A patch crowded with charges of both signs asks a binder to pay for every polar group it strips of water. The site considered here, on a response regulatory domain-containing protein from Pseudomonadaceae, sets an arginine-rich helix beside a short strand and several acidic side chains. The binder is an antibody Fv, numbered sequentially along each chain rather than by an antibody scheme. All structures and effects on binding are a model's plausible estimates, not measurements.

Target sequence: MSQNNFLSEEELEALREITETPVRRPVILLVDDDEDVLAEMRELIETAEIDCLTASSAAEALRRITRDESSIDLLVTDLNMEGEGSGLDLVRELNLIGTFLPIIVLSGQAATRDVIEAMRLNVLDFMLKPVEPAYFLRVLSRSL

Starting Fv: VH: QVQLVESGPGRVKPSQTLSLTCTVSGDSISNLDPDWNWIRQPAGKELEWIGRINYRGKTEYNPSLKSRVTISVDRSKNEFSLTLNSVTAADTAVYFCGRDLGSNYIDYWGQGTLVTVSS VL: AIQMTQSPSTLSASVGDRVTITCRASQDVKISVAWYQQKPGKAPKLLIYDASNLQSGVPTRFSGSGSGTEFTLTISSLQPDDFASYYCQQGLSDPTFGRGTKVEIK

At the outset, heavy-chain D33, D35 and D100 and light-chain D50 form salt bridges with the target's arginines, including R63, R64 and R67 on the helix. Heavy-chain L32, Y55 and R56 gather around target D51 on the strand. The starting design is the initial running best.

The first candidate combines heavy-chain R56Q, G102N and S103L with light-chain L92K, and comes out far behind in the prediction. The model cannot place it reliably, so only the old contacts are informative. Glutamine cannot reproduce the salt bridge from heavy-chain R56 to target D51. The two CDR-H3 replacements add bulk beside the helix, and the lysine adds positive charge near target R63. Any of these could contribute.

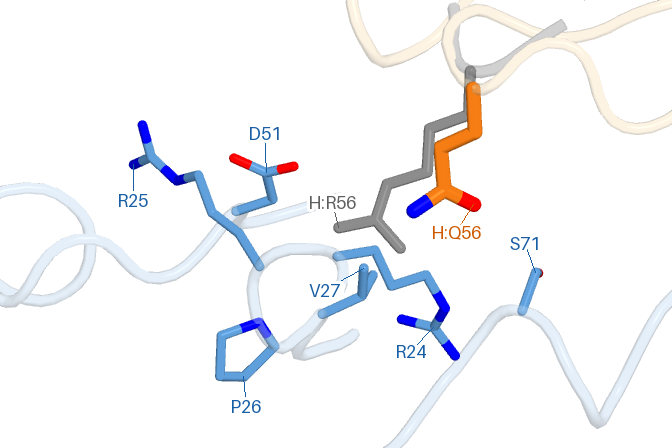
Heavy-chain R56Q near target R24, R25 and D51, with the old side chain in gray, the new one in orange and target residues in blue. Throughout, dashed lines are the polar contacts of just the one model drawn; some don't hold up in repeat predictions, and the text doesn't count them.

Light-chain K30F, made alone, is predicted to be strongly deleterious. The original CDR-L1 lysine only grazes target E93, and the variant has no dependable docked structure. A flexible cation may suit this acidic neighbor better than a hydrophobic ring, although so faint a contact does not explain so large an effect.

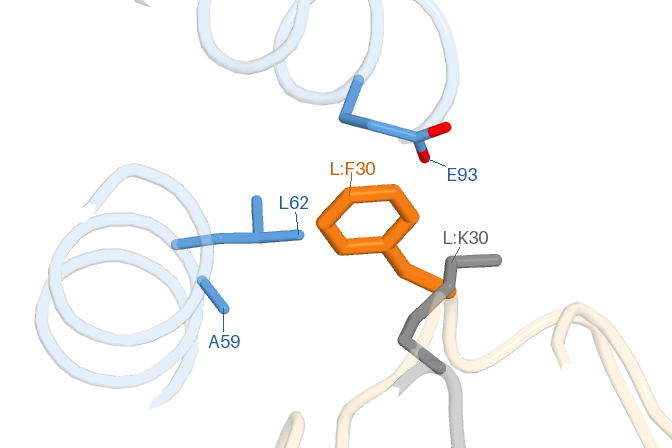
Light-chain K30F with target A59, L62 and E93.

With heavy-chain Y55Q, predicted affinity decreases sharply. This CDR-H2 tyrosine both hydrogen-bonds to target D51 and lies against it, and without it the binding mode becomes uncertain. Glutamine can also donate hydrogen bonds, so the ring's reach and flat surface are probably what it fails to replace.

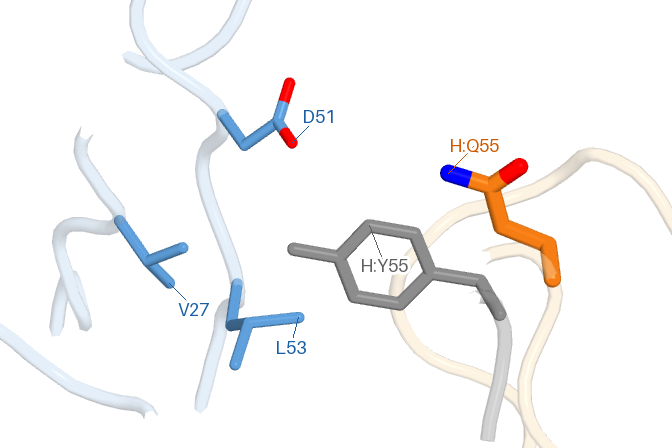
Heavy-chain Y55Q beside target V27, D51 and L53.

The next candidate carries heavy-chain D35E and R56D with light-chain S32E, a set predicted to be very harmful. No trustworthy complex emerges. Heavy-chain R56D puts a negative charge where a cation paired with target D51, while D35E lengthens a side chain already bridged to target R67. The light-chain serine hydrogen-bonded to target R63. Repulsion from target D51 is a plausible cause, but it is not tested alone.

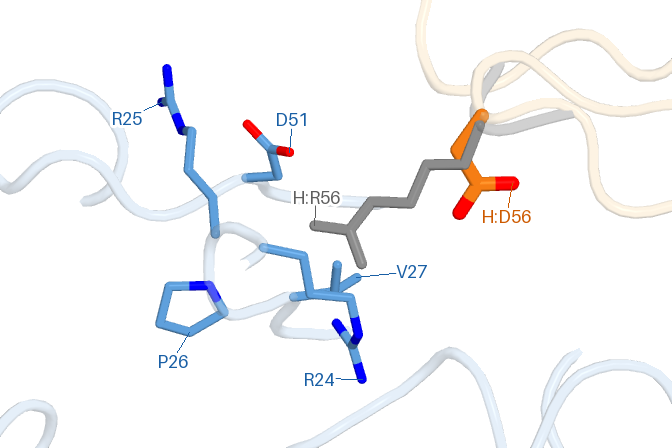
Heavy-chain R56D with target R24, R25 and D51.

Heavy-chain G102I and Y105P, together with light-chain I31R, fall far behind in the prediction. Docking is again unresolved. The glycine lay close to target E60, R64 and R67, the tyrosine rested on target R63, and the light-chain isoleucine covered target A59. A branched side chain and a proline could distort CDR-H3, and arginine is an unlikely partner for an alanine's methyl group.

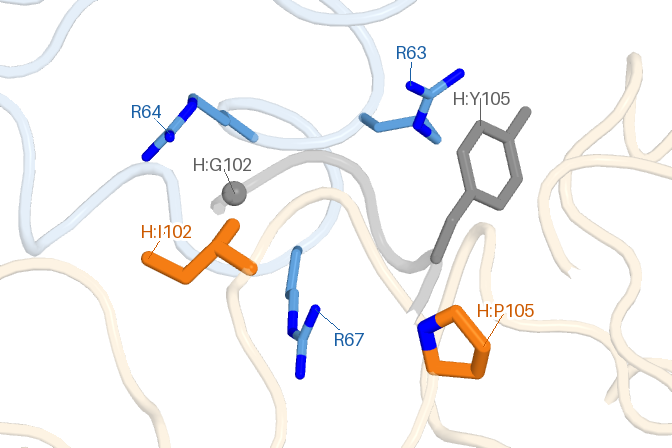
Heavy-chain G102I and Y105P near target R63, R64 and R67.

On its own, heavy-chain Y105A causes a large decrease in predicted affinity. It removes the ring that lay against target R63, and the model no longer settles on a placement. Aromatic rings pair well with arginine's flat, charged end, and alanine presumably leaves that surface uncovered.

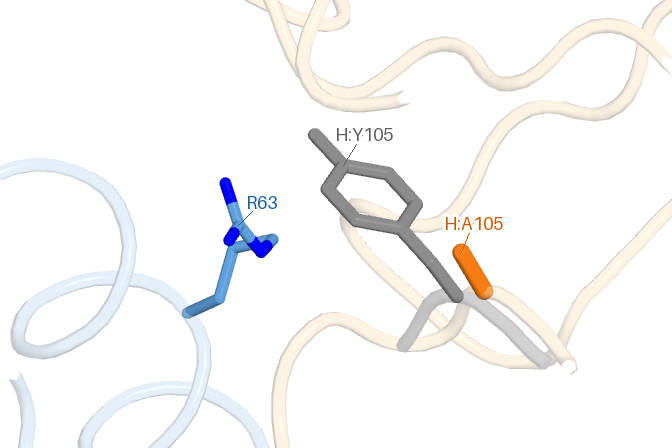
Heavy-chain Y105A next to target R63.

A candidate with heavy-chain L32K, L101Q and Y105F comes out ahead in the prediction. The CDR-H1 leucine touched target D51 and C52, whereas the lysine stays against D51 and adds a salt bridge to target E46. Glutamine keeps the backbone hydrogen bond to target R64, and phenylalanine still covers target R63, suggesting that the hydroxyl is dispensable. Salt bridges also appear from heavy-chain K58 to target D68 and from light-chain K30 to target E93. The new lysine is an appealing explanation, but credit belongs to the set, which enters the running best.

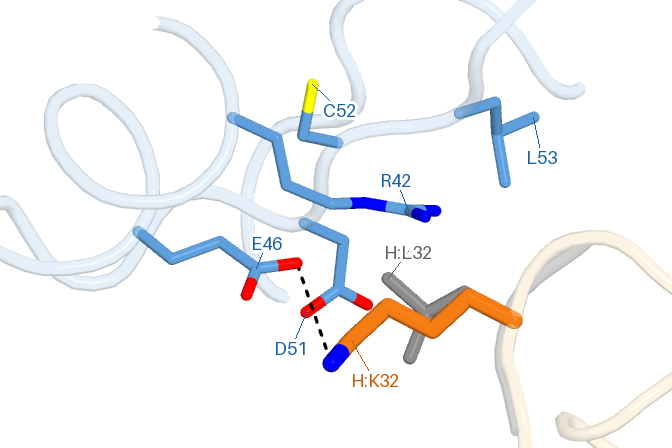
Heavy-chain L32K with target R42, E46, D51 and C52.

Adding heavy-chain S103N with light-chain D50Y and L92M is predicted to be highly deleterious. The complex cannot be modelled with confidence. Light-chain D50Y eliminates a salt bridge to target R63, perhaps the most obvious cost. The other replacements alter a serine whose backbone bonded to that arginine and a leucine that nestled against target L62.

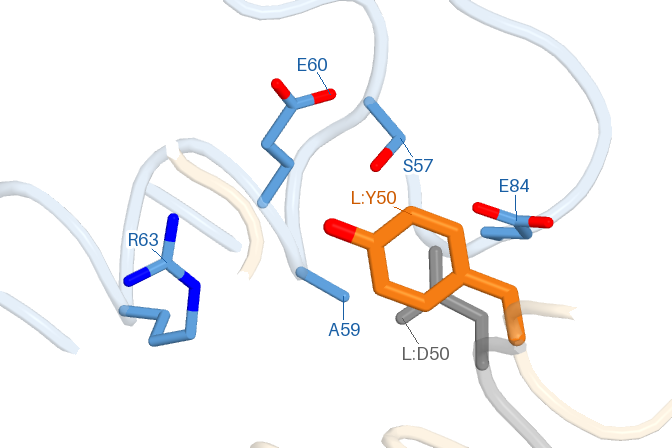
Light-chain D50Y near target A59, E60 and R63.

The single replacement heavy-chain E60Y is predicted to be beneficial. The CDR-H2 glutamate sat close to target D68, another negative charge, whereas tyrosine hydrogen-bonds to both D68 and target S71. Nearby, heavy-chain R52 takes over the salt bridge to target D68 from heavy-chain K58 and bonds to the backbone of target R67. Exchanging repulsion for hydrogen bonds probably outweighs the closer approach of heavy-chain D35 to target D68. The tyrosine is carried forward.

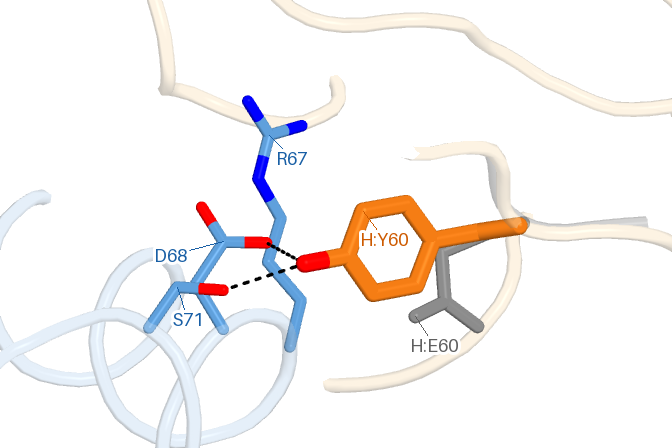
Heavy-chain E60Y with target R67, D68 and S71.

With heavy-chain K32L, Y60D, Q101L and F105Y, the design comes out behind in the prediction. Three of these restore starting residues, and losing the lysine removes the salt bridge to target E46. Aspartate puts a negative charge back beside target D68 in place of tyrosine's hydrogen bonds, and that target residue switches from heavy-chain R52 back to K58. Contacts at heavy-chain 101 and 105 are unchanged, which points toward positions 32 and 60 without separating them.

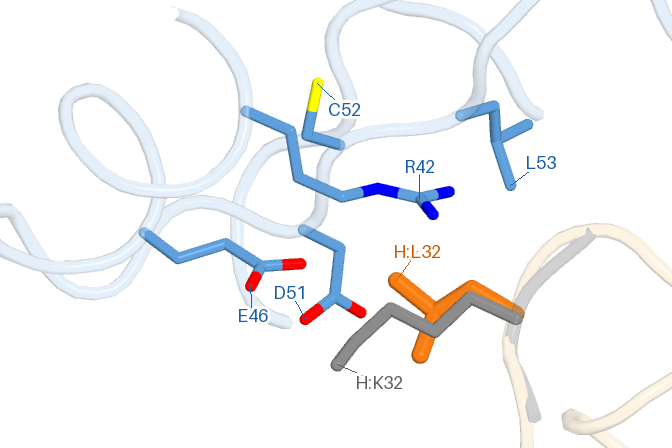
Heavy-chain K32L beside target E46, D51 and C52.

Predicted affinity decreases steeply with heavy-chain D33L, R52E, G102Q and S103E. The model finds no convincing arrangement. Leucine's side chain cannot reproduce the aspartate's hydrogen bonds to target T54 or its salt bridges to target R42 and R64. Heavy-chain R52E reverses a charge that paired with target D68. The two CDR-H3 replacements may also crowd the helix.

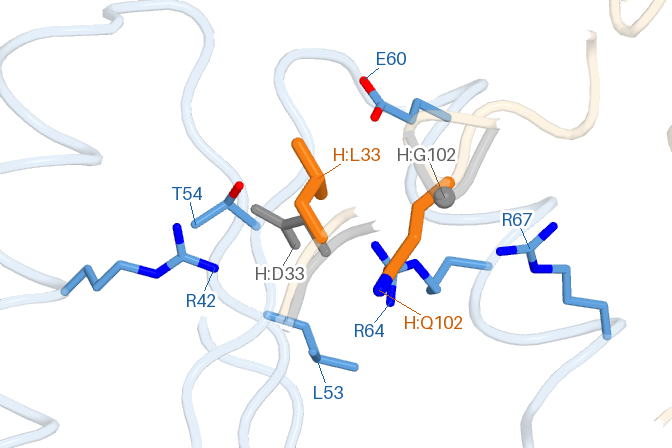
Heavy-chain D33L and G102Q, laid onto the earlier design's pose, with target R42, T54, R64 and R67.

Heavy-chain G102L and S103Y, combined with light-chain S32G and L92K, are predicted to be very harmful. The tyrosine makes extensive contact, hydrogen-bonding to target R64 and the backbone of target T54, and the leucine's backbone bonds to target R63. However, light-chain positions 32 and 92 lose their hold on target R63 and L62, respectively, and heavy-chain D33 loses its salt bridge to target R64. New contacts from a bulkier CDR-H3 apparently do not compensate for those lost around it.

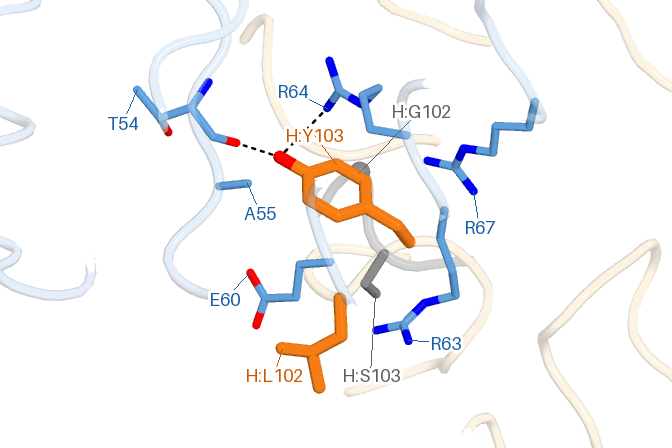
Heavy-chain S103Y and G102L among target T54, E60, R63, R64 and R67.

For heavy-chain D33Q, N54D and D100E with light-chain S93G, predicted affinity increases. Glutamine gives up the salt bridges to target R42 and R64 but keeps the hydrogen bonds to target T54 and lies against target L53. The longer glutamate in CDR-H3 now bridges both target R64 and R67, where aspartate reached only R67, so it may take over part of the lost role. Heavy-chain S103 settles against target R63 and R64, and heavy-chain K58 displaces R52 as the partner of target D68. Heavy-chain 54 and light-chain 93 make no persistent target contact before or after. All four replacements join the running best, with their individual effects unresolved.

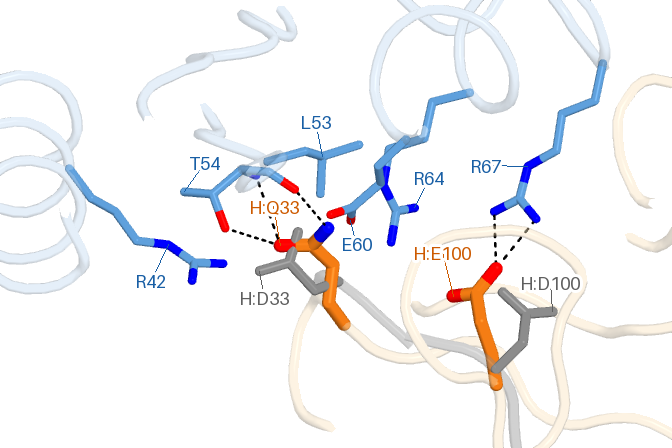
Heavy-chain D33Q and D100E with target L53, T54, R64 and R67.

The combination of heavy-chain Q33Y, K58Y and Y60F finishes far behind in the prediction. Tyrosine at heavy-chain 33 bonds to target E60 and R64, abandoning L53 and T54 on the strand. The other two replacements remove a salt bridge and a hydrogen bond to target D68, although heavy-chain R52 pairs with it again. Heavy-chain Y55 also stops resting on target D51. The losses suggest that these polar partners need more than aromatic bulk.

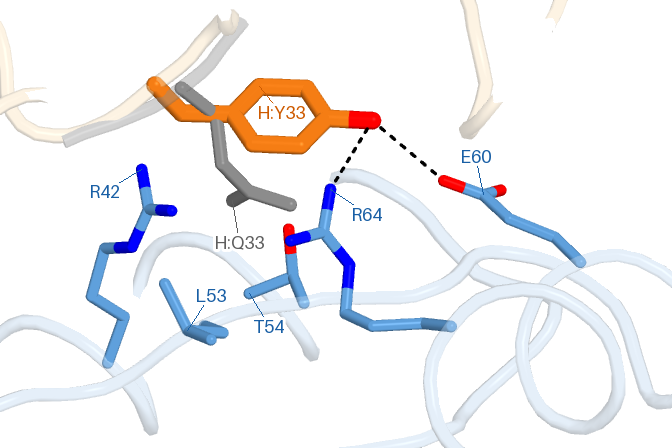
Heavy-chain Q33Y near target L53, T54, E60 and R64.

A candidate bearing heavy-chain R56L and E100Y with light-chain S32K and L92W is predicted to be strongly deleterious. Its position on the target is uncertain. Heavy-chain E100Y removes the salt bridges to target R64 and R67, and R56L changes a residue lying against target R24. In the light chain, lysine brings positive charge toward target R63, and tryptophan may be too large beside target L62. None is isolated as the cause.

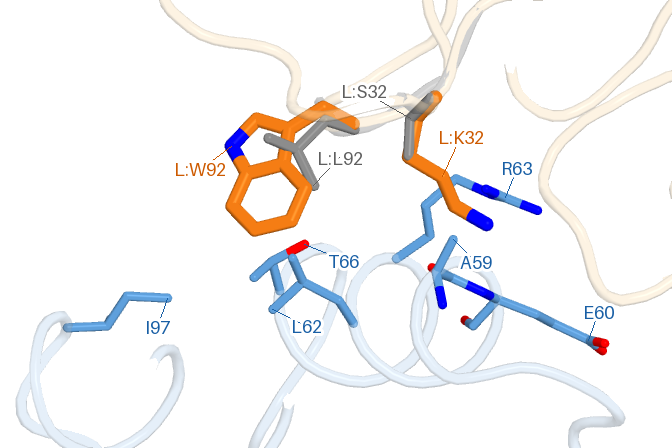
Light-chain L92W and S32K, laid onto the earlier design's pose, with target L62, R63 and T66.

The best design overall carries heavy-chain L32K, D33Q, N54D, E60Y, D100E, L101Q and Y105F, plus light-chain S93G. It comes out far ahead of the start in the prediction, with a confidently modelled interface.

Final Fv: VH: QVQLVESGPGRVKPSQTLSLTCTVSGDSISNKQPDWNWIRQPAGKELEWIGRIDYRGKTYYNPSLKSRVTISVDRSKNEFSLTLNSVTAADTAVYFCGREQGSNFIDYWGQGTLVTVSS VL: AIQMTQSPSTLSASVGDRVTITCRASQDVKISVAWYQQKPGKAPKLLIYDASNLQSGVPTRFSGSGSGTEFTLTISSLQPDDFASYYCQQGLGDPTFGRGTKVEIK

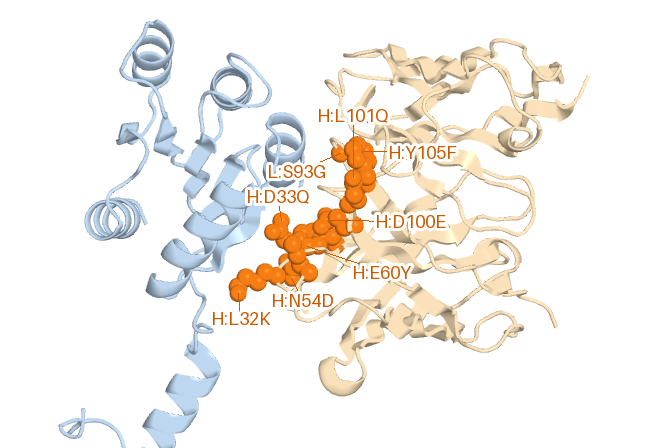
The whole final complex, with the target in pale blue, the binder in pale orange and side chains that differ from the start as orange spheres.

The predictions favor a binder that meets the target's helical arginines with carboxylates and an aromatic ring. Heavy-chain E100 spans target R64 and R67, heavy-chain D35 also pairs with R67, and light-chain D50 and heavy-chain F105 hold target R63. Along the target strand, they favor tyrosine at heavy-chain 55 against D51 and a hydrogen-bonding side chain at heavy-chain 33 for T54. The target's outlying acids suit cations or hydrogen-bond donors: heavy-chain K32 for E46, heavy-chain K58 and Y60 for D68, and light-chain K30 for E93. Single replacements give the clearest support to lysine at light-chain 30, tyrosine at heavy-chain 55 and 60, and a ring at heavy-chain 105.

The predictions disfavor stripping away those rings or placing an acid at heavy-chain 60, beside target D68. On weaker evidence from combined replacements, they also favor keeping heavy-chain G102 and S103 small, retaining heavy-chain R56 and light-chain S32 and L92, and avoiding added positive charge near target R63.